A nanobody series against a DUF5615 domain-containing protein

The target was a DUF5615 domain-containing protein from Methanobrevibacter.

Target sequence: MVVFNMEFICPVLGEGDERDFIAIGHAENFKIAVFTDLDMYHEGCKYLGVSGYEPIKVSDKLFKDLAKKDDEFTGIIVNIHNEKKIINKEELERL

Starting nanobody (VHH), numbered sequentially like the target: QVQLQESGGGLVQPGGSLRLSCAASGTRYVSLDKGWYRQAPGKERELVASIDGFRNTDYAESVEGRFTISRDNVKNTLYLQMNSLKPEDTAMYYCRDYVRNSWGQGTQVTVSS

Backbone model:
Amino acid sequence: MVVFNMEFICPVLGEGDERDFIAIGHAENFKIAVFTDLDMYHEGCKYLGVSGYEPIKVSDKLFKDLAKKDDEFTGIIVNIHNEKKIINKEELERL
Amino acid sequence: QVQLQESGGGLVQPGGSLRLSCAASGTRYVSLDKGWYRQAPGKERELVASIDGFRNTDYAESVEGRFTISRDNVKNTLYLQMNSLKPEDTAMYYCRDYVRNSWGQGTQVTVSS
């Protein structure tokens, strides 16, 4: 059986282990903004009014690990500028 | 967790202007949901202005048209431009990060002739 791994384009600021992600939401309920491809990334960053970020390819494993470490992280929001697909903690586990 | 440091307060005459800054550190997140609050002596802390991840802004009725909230995501810094200042704007001003529900220590703004 092939284990399915999803990859996302994630806006990041900074370098190495000190890279910062874009977070949206409130205490105990925030999500990280990600995109399905570079076109969506560029359109999405324009929509959010952010600049100076770099697109990096990350796997769903990063977000699964974050969900275990941080109770206030509640999922990812994919292509926030159009479809706005939310993948919550439980859905991340099934990927 | 996130540390917030306000600056830019001071003593100013009525009609003057100030620009407050709030620098965030100690976090792996650039929070897009932030706000400014203020508290005058003997009064409750009140929302002054907020900005969300969709760039929607909200202002207290008493400051609308005079104050402008903005952010610089590269510097992870929130700003409050305060114009046409009045004595009733005298207060301690606090920055809030909604993602982590964190507050700064505040910066004093005093508007007096």

All structures and outcomes described here were computed, and none rests on a binding measurement.

(1) The D33L replacement was made in CDR1 of the starting design, the initial lead. Binder Asp33 lay against target Ile24 and Gly25 and formed a hydrogen bond to the Gly25 backbone. All told, the variant was predicted to bind the target more weakly, and it was set aside. It could not be placed on the target with confidence. Leucine resembles aspartate in shape but has no polar side-chain atoms, so loss of the hydrogen bond was a likely cause.

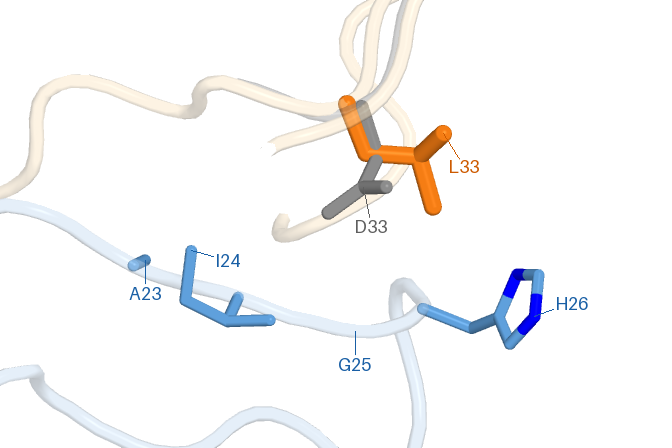
The D33L replacement near target Ala23, Ile24, Gly25 and His26, with the old side chain in gray, the new one in orange and target residues in blue. Each close-up shows one of several predicted models, with close polar atoms joined by dashes; the discussion ignores those that don't recur across predictions.

(2) Y98R altered CDR3, where binder Tyr98 rested on target His26 and shared a main-chain hydrogen bond with target Ala27. In the model, the variant looked like a step backward, and the current lead was retained. No reliable binding mode emerged. Arginine can form the same main-chain bond, which suggested that the side chain mattered: a flat aromatic ring may suit the histidine better than a flexible, positively charged chain.

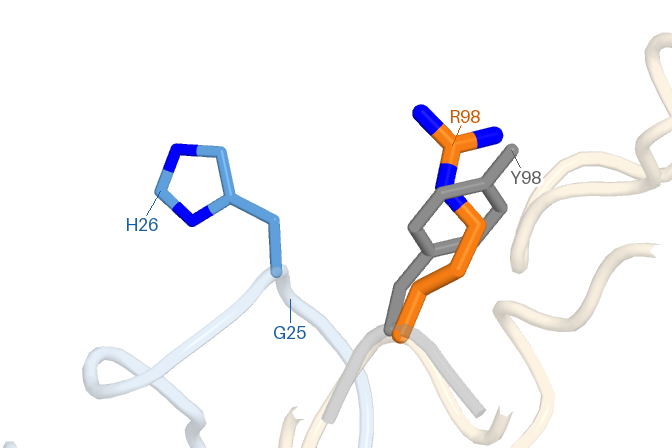
The Y98R replacement beside target Gly25 and His26.

(3) Y98T/N101V combined replacements in CDR3, at the tyrosine that met target His26 and Ala27 and at binder Asn101, which also lay against Ala27. Built from the current lead, this variant was computed to be the weaker binder and was dropped. Its position on the target was uncertain. Threonine may have been too short to cover His26, and valine removed a polar group, but the effects could not be separated.

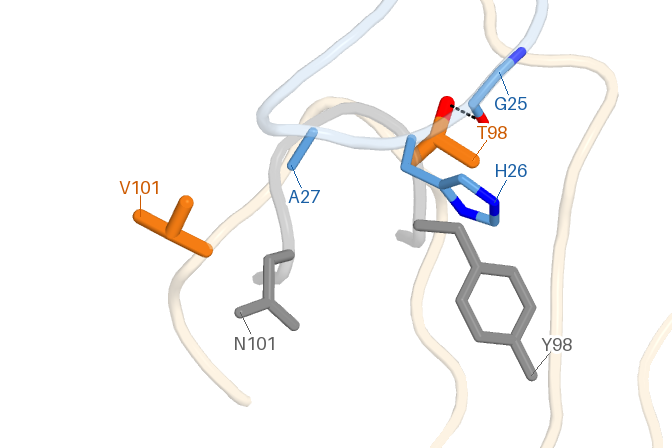
The Y98T/N101V replacements with target Gly25, His26 and Ala27.

(4) R55Q changed CDR2 residue Arg55, which lay against target Gly49. Overall, the variant was predicted to bind about as well as the current lead, which stayed in place. Gln55 formed a hydrogen bond to the backbone of target Tyr47 instead of touching Gly49. One modest interaction appeared to have been traded for another, and the positive charge seemed dispensable.

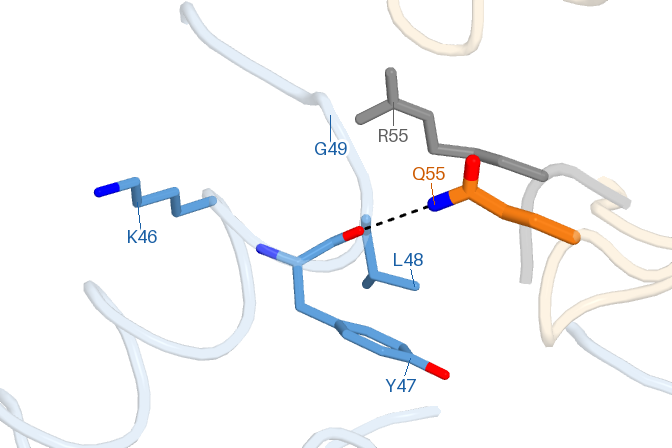
The R55Q replacement near target Lys46, Tyr47, Leu48 and Gly49.

(5) G53L added a side chain in CDR2, where binder Gly53 only grazed target Ile24 and Leu48. The prediction pointed to a setback, and the replacement was not kept. The complex could not be modelled confidently. Although the neighbouring target residues were hydrophobic, there may have been no room for leucine. Alternatively, the loop may have needed a backbone conformation that glycine adopts more readily.

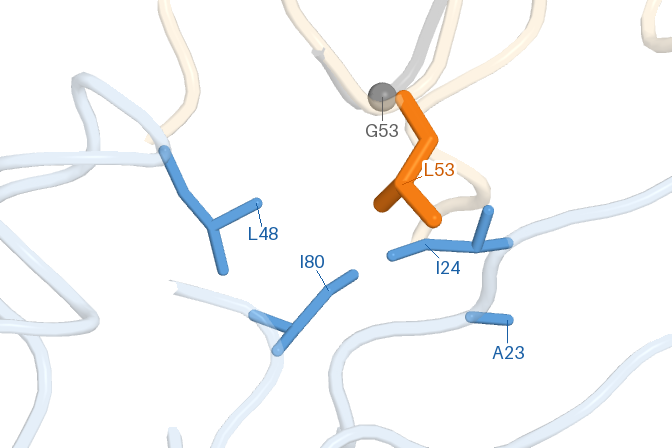
The G53L variant laid onto the earlier design's pose, with target Ala23, Ile24, Leu48 and Ile80.

(6) R28G removed the side chain of CDR1 residue Arg28, whose contact with the target was a main-chain hydrogen bond to Phe21. Derived from the current lead, the variant was the stronger predicted binder and became the new lead. Gly28 made only light contact with target Arg19, Asp20 and Phe21. Nearby, binder Val30 gained packing against target Leu13, while binder Tyr29 lost contact with target Leu66. Glycine may have let the loop settle differently along the target, although the contacts alone did not clearly explain the gain.

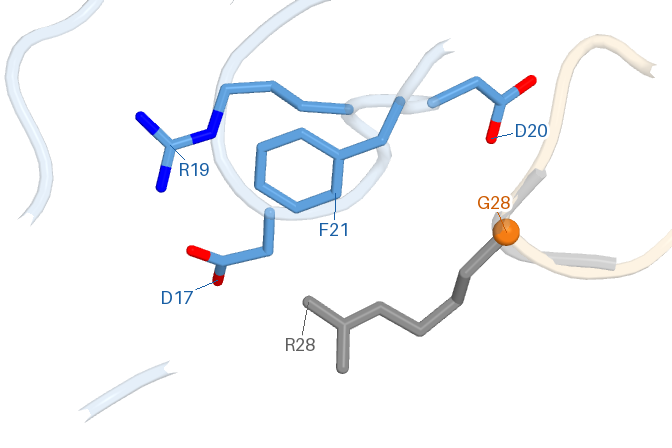
The R28G replacement near target Asp17, Arg19, Asp20 and Phe21.

(7) Y29L was introduced at the next CDR1 position, where binder Tyr29 sat against target Ala23, Phe30 and Ile32. On balance, the variant was expected to bind more weakly than the current lead and was discarded. Leu29 still met Ala23 and Phe30 but did not reach Ile32, and binder Val30 lost its contact with target Leu13. Hydrophobic character alone was apparently insufficient, and the longer aromatic side chain probably filled this site more completely.

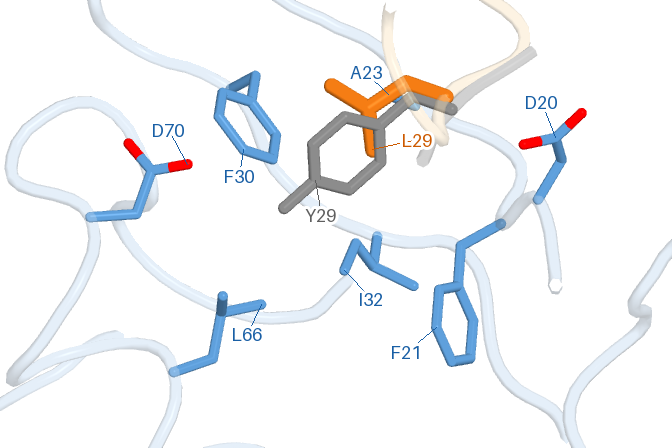
The Y29L replacement among target residues including Phe21, Ala23, Phe30, Ile32 and Leu66.

(8) N101L replaced CDR3 residue Asn101, which in the current lead only brushed target Ala27. Computationally, the variant looked like a large step backward, and it was not carried forward. No dependable pose was obtained. So slight an original contact did not account for the size of the loss. A polar residue may have been needed here to support the shape or solvation of the short CDR3 loop.

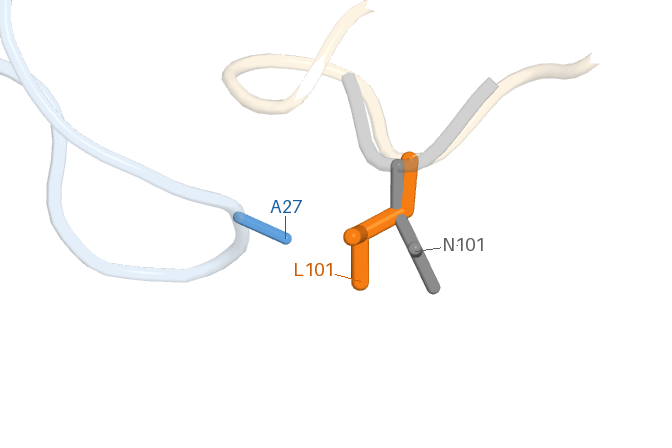
The N101L replacement beside target Ala27.

(9) Y29E/R55I altered both CDR1 and CDR2. Binder Tyr29 contacted target Ala23, Phe30 and Ile32, while binder Arg55 now lay against target Tyr47 and donated a hydrogen bond to its backbone. Made from the current lead, the variant was by far the weaker binder in the prediction and was rejected. Its binding mode was unresolved. Glutamate would bring a charge into a hydrophobic site, and isoleucine cannot form a side-chain hydrogen bond. Either or both could have been responsible.

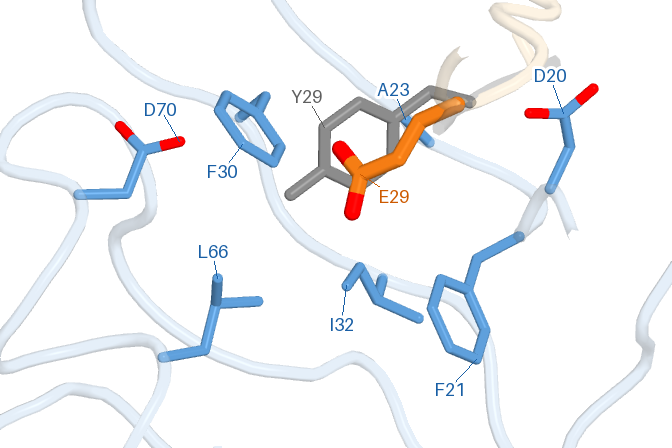
The Y29E replacement with target residues including Phe21, Ala23, Phe30 and Ile32.

(10) G28R/G53V restored the original arginine in CDR1 and placed valine in CDR2. Binder Gly28 lightly touched target Arg19, Asp20 and Phe21, and binder Gly53 skimmed target Ile24, Leu48 and Ile80. All told, the variant was predicted to bind much more weakly, leaving the current lead unchanged. It found no well-defined place on the target. The result agreed with the earlier preference for glycine at each position, although the share due to each replacement was unknown.

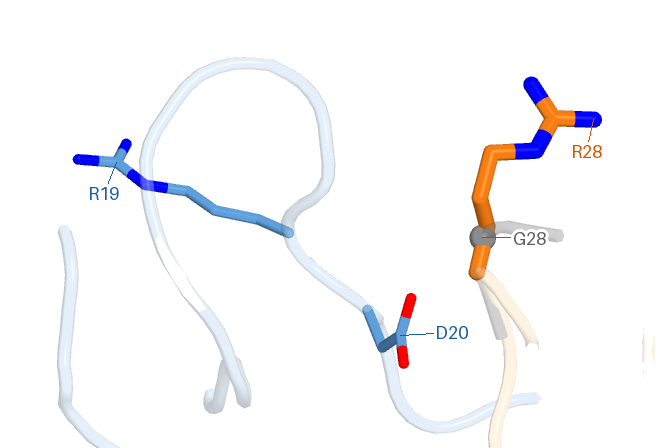
The G28R replacement near target Arg19 and Asp20.

(11) L32G/F54L shortened hydrophobic side chains in CDR1 and CDR2. Binder Leu32 contacted target Ile22 and Ile24 and paired through its main chain with Ala23, while binder Phe54 rested on target Ile77, Ile80 and Lys84. The modelled outcome was a major setback, and neither replacement was retained. No trustworthy complex resulted. Both changes would reduce nonpolar packing, and glycine might also loosen the segment that paired with the target strand. Neither was examined alone.

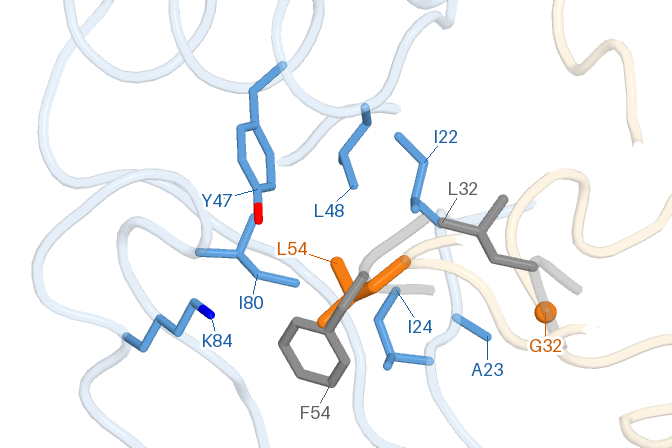
The L32G/F54L replacements with target residues including Ile22, Ala23, Ile24, Ile80 and Lys84.

(12) T27H changed CDR1 residue Thr27, which made only marginal contact with target Asp20. The variant was built from the current lead and was computed to be the stronger binder, so it took over as lead. His27 lay against target Glu18 and formed hydrogen bonds to both its side chain and its backbone. The longer, hydrogen-bonding imidazole side chain probably extended the interface onto an acidic loop that threonine had scarcely reached.

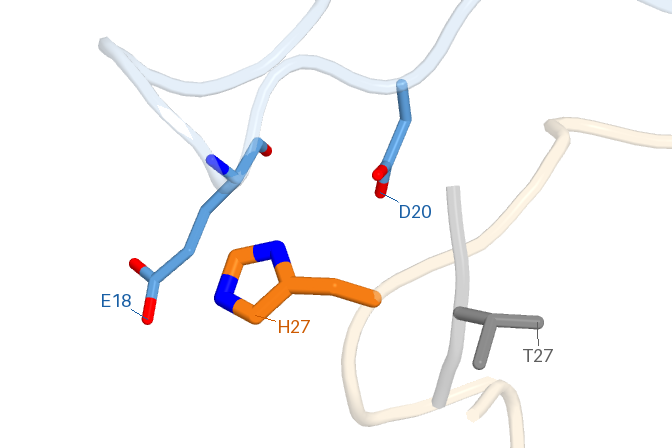
The T27H replacement beside target Glu18 and Asp20.

(13) S31M/D33Y enlarged residues on either side of binder Leu32 in CDR1. Ser31 was only just in contact with target Ala23, and Asp33 lay along target Ile24 and Gly25, hydrogen-bonded to the Gly25 backbone. Overall, predicted binding was far weaker than for the current lead, and the variant was set aside. Its placement was unreliable. As with D33L, the aspartate hydrogen bond was given up, and either bulky side chain could also have crowded the target strand. The individual contributions remained unclear.

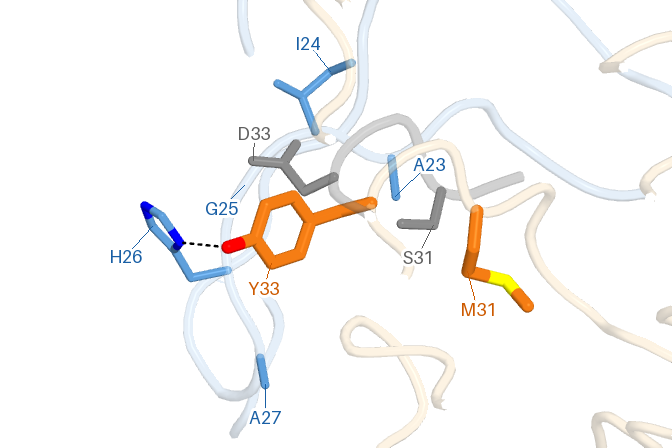
The S31M/D33Y replacements along target Ala23, Ile24, Gly25, His26 and Ala27.

(14) R100N/N101D changed adjacent CDR3 residues. Binder Arg100 lay against target Phe30 and formed salt bridges with target Asp70 and Glu72, whereas binder Asn101 had only a glancing contact with target Ala27. In the model, the variant looked like an improvement, and it became the current lead. Asn100 made no persistent contact with the target, Asp101 packed against Ala27, and binder Phe54 gained contact with target Ile24. The salt bridges were thus dispensable in this combination, perhaps because exposed ion pairs often contribute little once desolvation is paid for. Closer packing may have compensated, but the gain could not be assigned to either replacement.

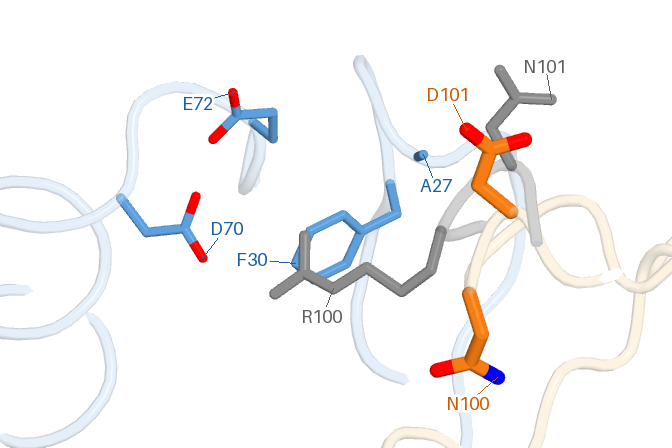
The R100N/N101D replacements with target Ala27, Phe30, Asp70 and Glu72.

(15) G28F/S31L placed large hydrophobic side chains in CDR1. The backbone of binder Gly28 was by this stage hydrogen-bonded to target Asp20, and binder Ser31 remained at the fringe of target Ala23. Constructed from the current lead, the variant was expected to be much the weaker binder and was not adopted. No convincing pose was found. Added bulk may have kept CDR1 from lying close to the target, consistent with the other enlargements at these positions, although neither replacement was isolated.

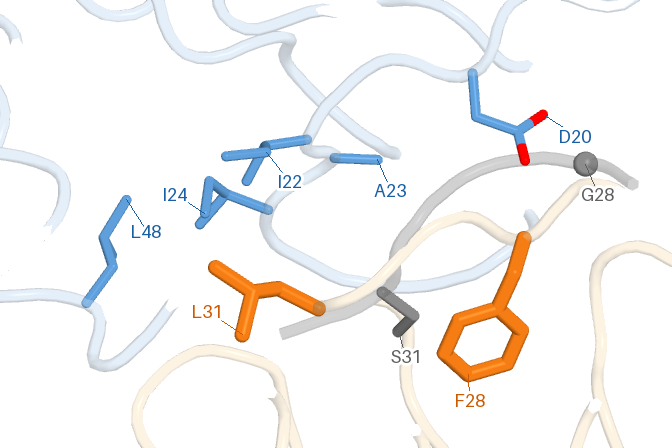
The G28F/S31L replacements near target Asp20, Ile22, Ala23, Ile24 and Leu48.

(16) R55K exchanged one basic residue for another in CDR2, where binder Arg55 rested on target Tyr47 and bonded to its backbone. On balance, the variant was predicted to bind no differently, and the current lead was kept. Lys55 reproduced both the packing and the hydrogen bond. Together with R55Q, this suggested that a long side chain ending in a hydrogen-bond donor was sufficient here.

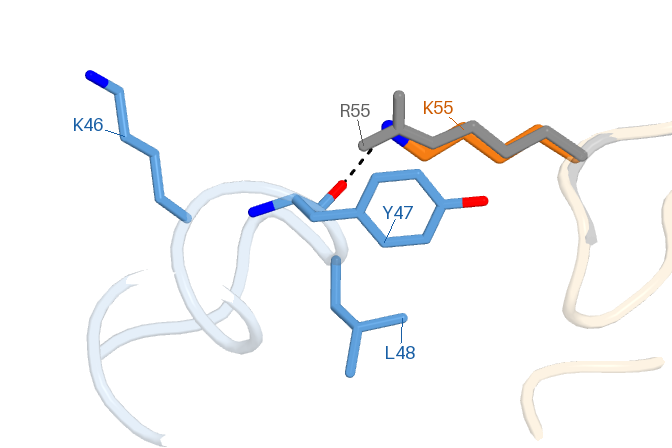
The R55K replacement near target Lys46, Tyr47 and Leu48.

The best design overall was that of variant 14, which carried T27H/R28G/R100N/N101D relative to the start. It was predicted to bind far better than the starting nanobody, and its interface was modelled with confidence.

Final sequence: QVQLQESGGGLVQPGGSLRLSCAASGHGYVSLDKGWYRQAPGKERELVASIDGFRNTDYAESVEGRFTISRDNVKNTLYLQMNSLKPEDTAMYYCRDYVNDSWGQGTQVTVSS

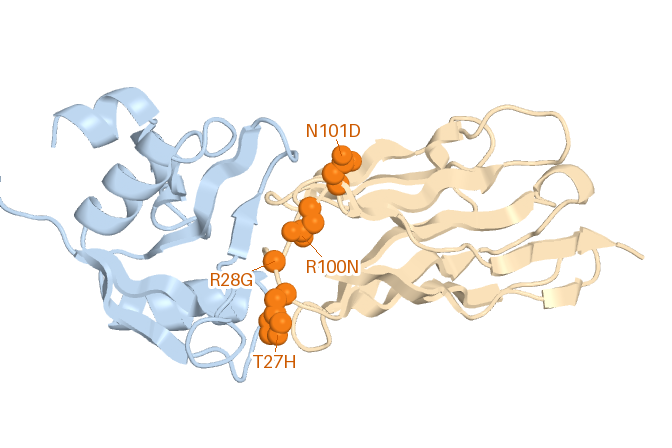
The whole final complex, with the target in pale blue, the binder in pale orange and side chains that differ from the start as orange spheres.

The predictions favored a binder whose CDR1 ran along the target segment from Phe21 to Gly25, with binder Val30 and Leu32 supplying main-chain pairing and nonpolar packing. They favored an aromatic residue at binder position 29 against target Ala23, Phe30 and Ile32, aspartate at 33 for the Gly25 backbone, histidine at 27 for Glu18, and glycine at 28. In CDR2, the preferred design kept glycine at 53 and Phe54 against target Ile24, Ile77, Ile80 and Lys84, while position 55 accepted arginine, lysine or glutamine. In CDR3, it kept Tyr98 on target His26 and Val99 against target Ala23, Ile24, Gly25 and Phe30, followed by the small polar pair Asn100 and Asp101. Binder framework residues Asn73 and Val74 also met the target around Val50, but were never varied.

The predictions disfavored leucine at binder positions 29, 33, 53 and 101, and arginine at 28 and 98. On weaker evidence from combined replacements, they also argued against bulk at 31, a charge at 29, and smaller side chains at 32 and 54. Broadly, they favored close backbone pairing and well-fitted existing hydrophobic contacts over added nonpolar bulk, and did not require salt bridges to target Asp70 and Glu72.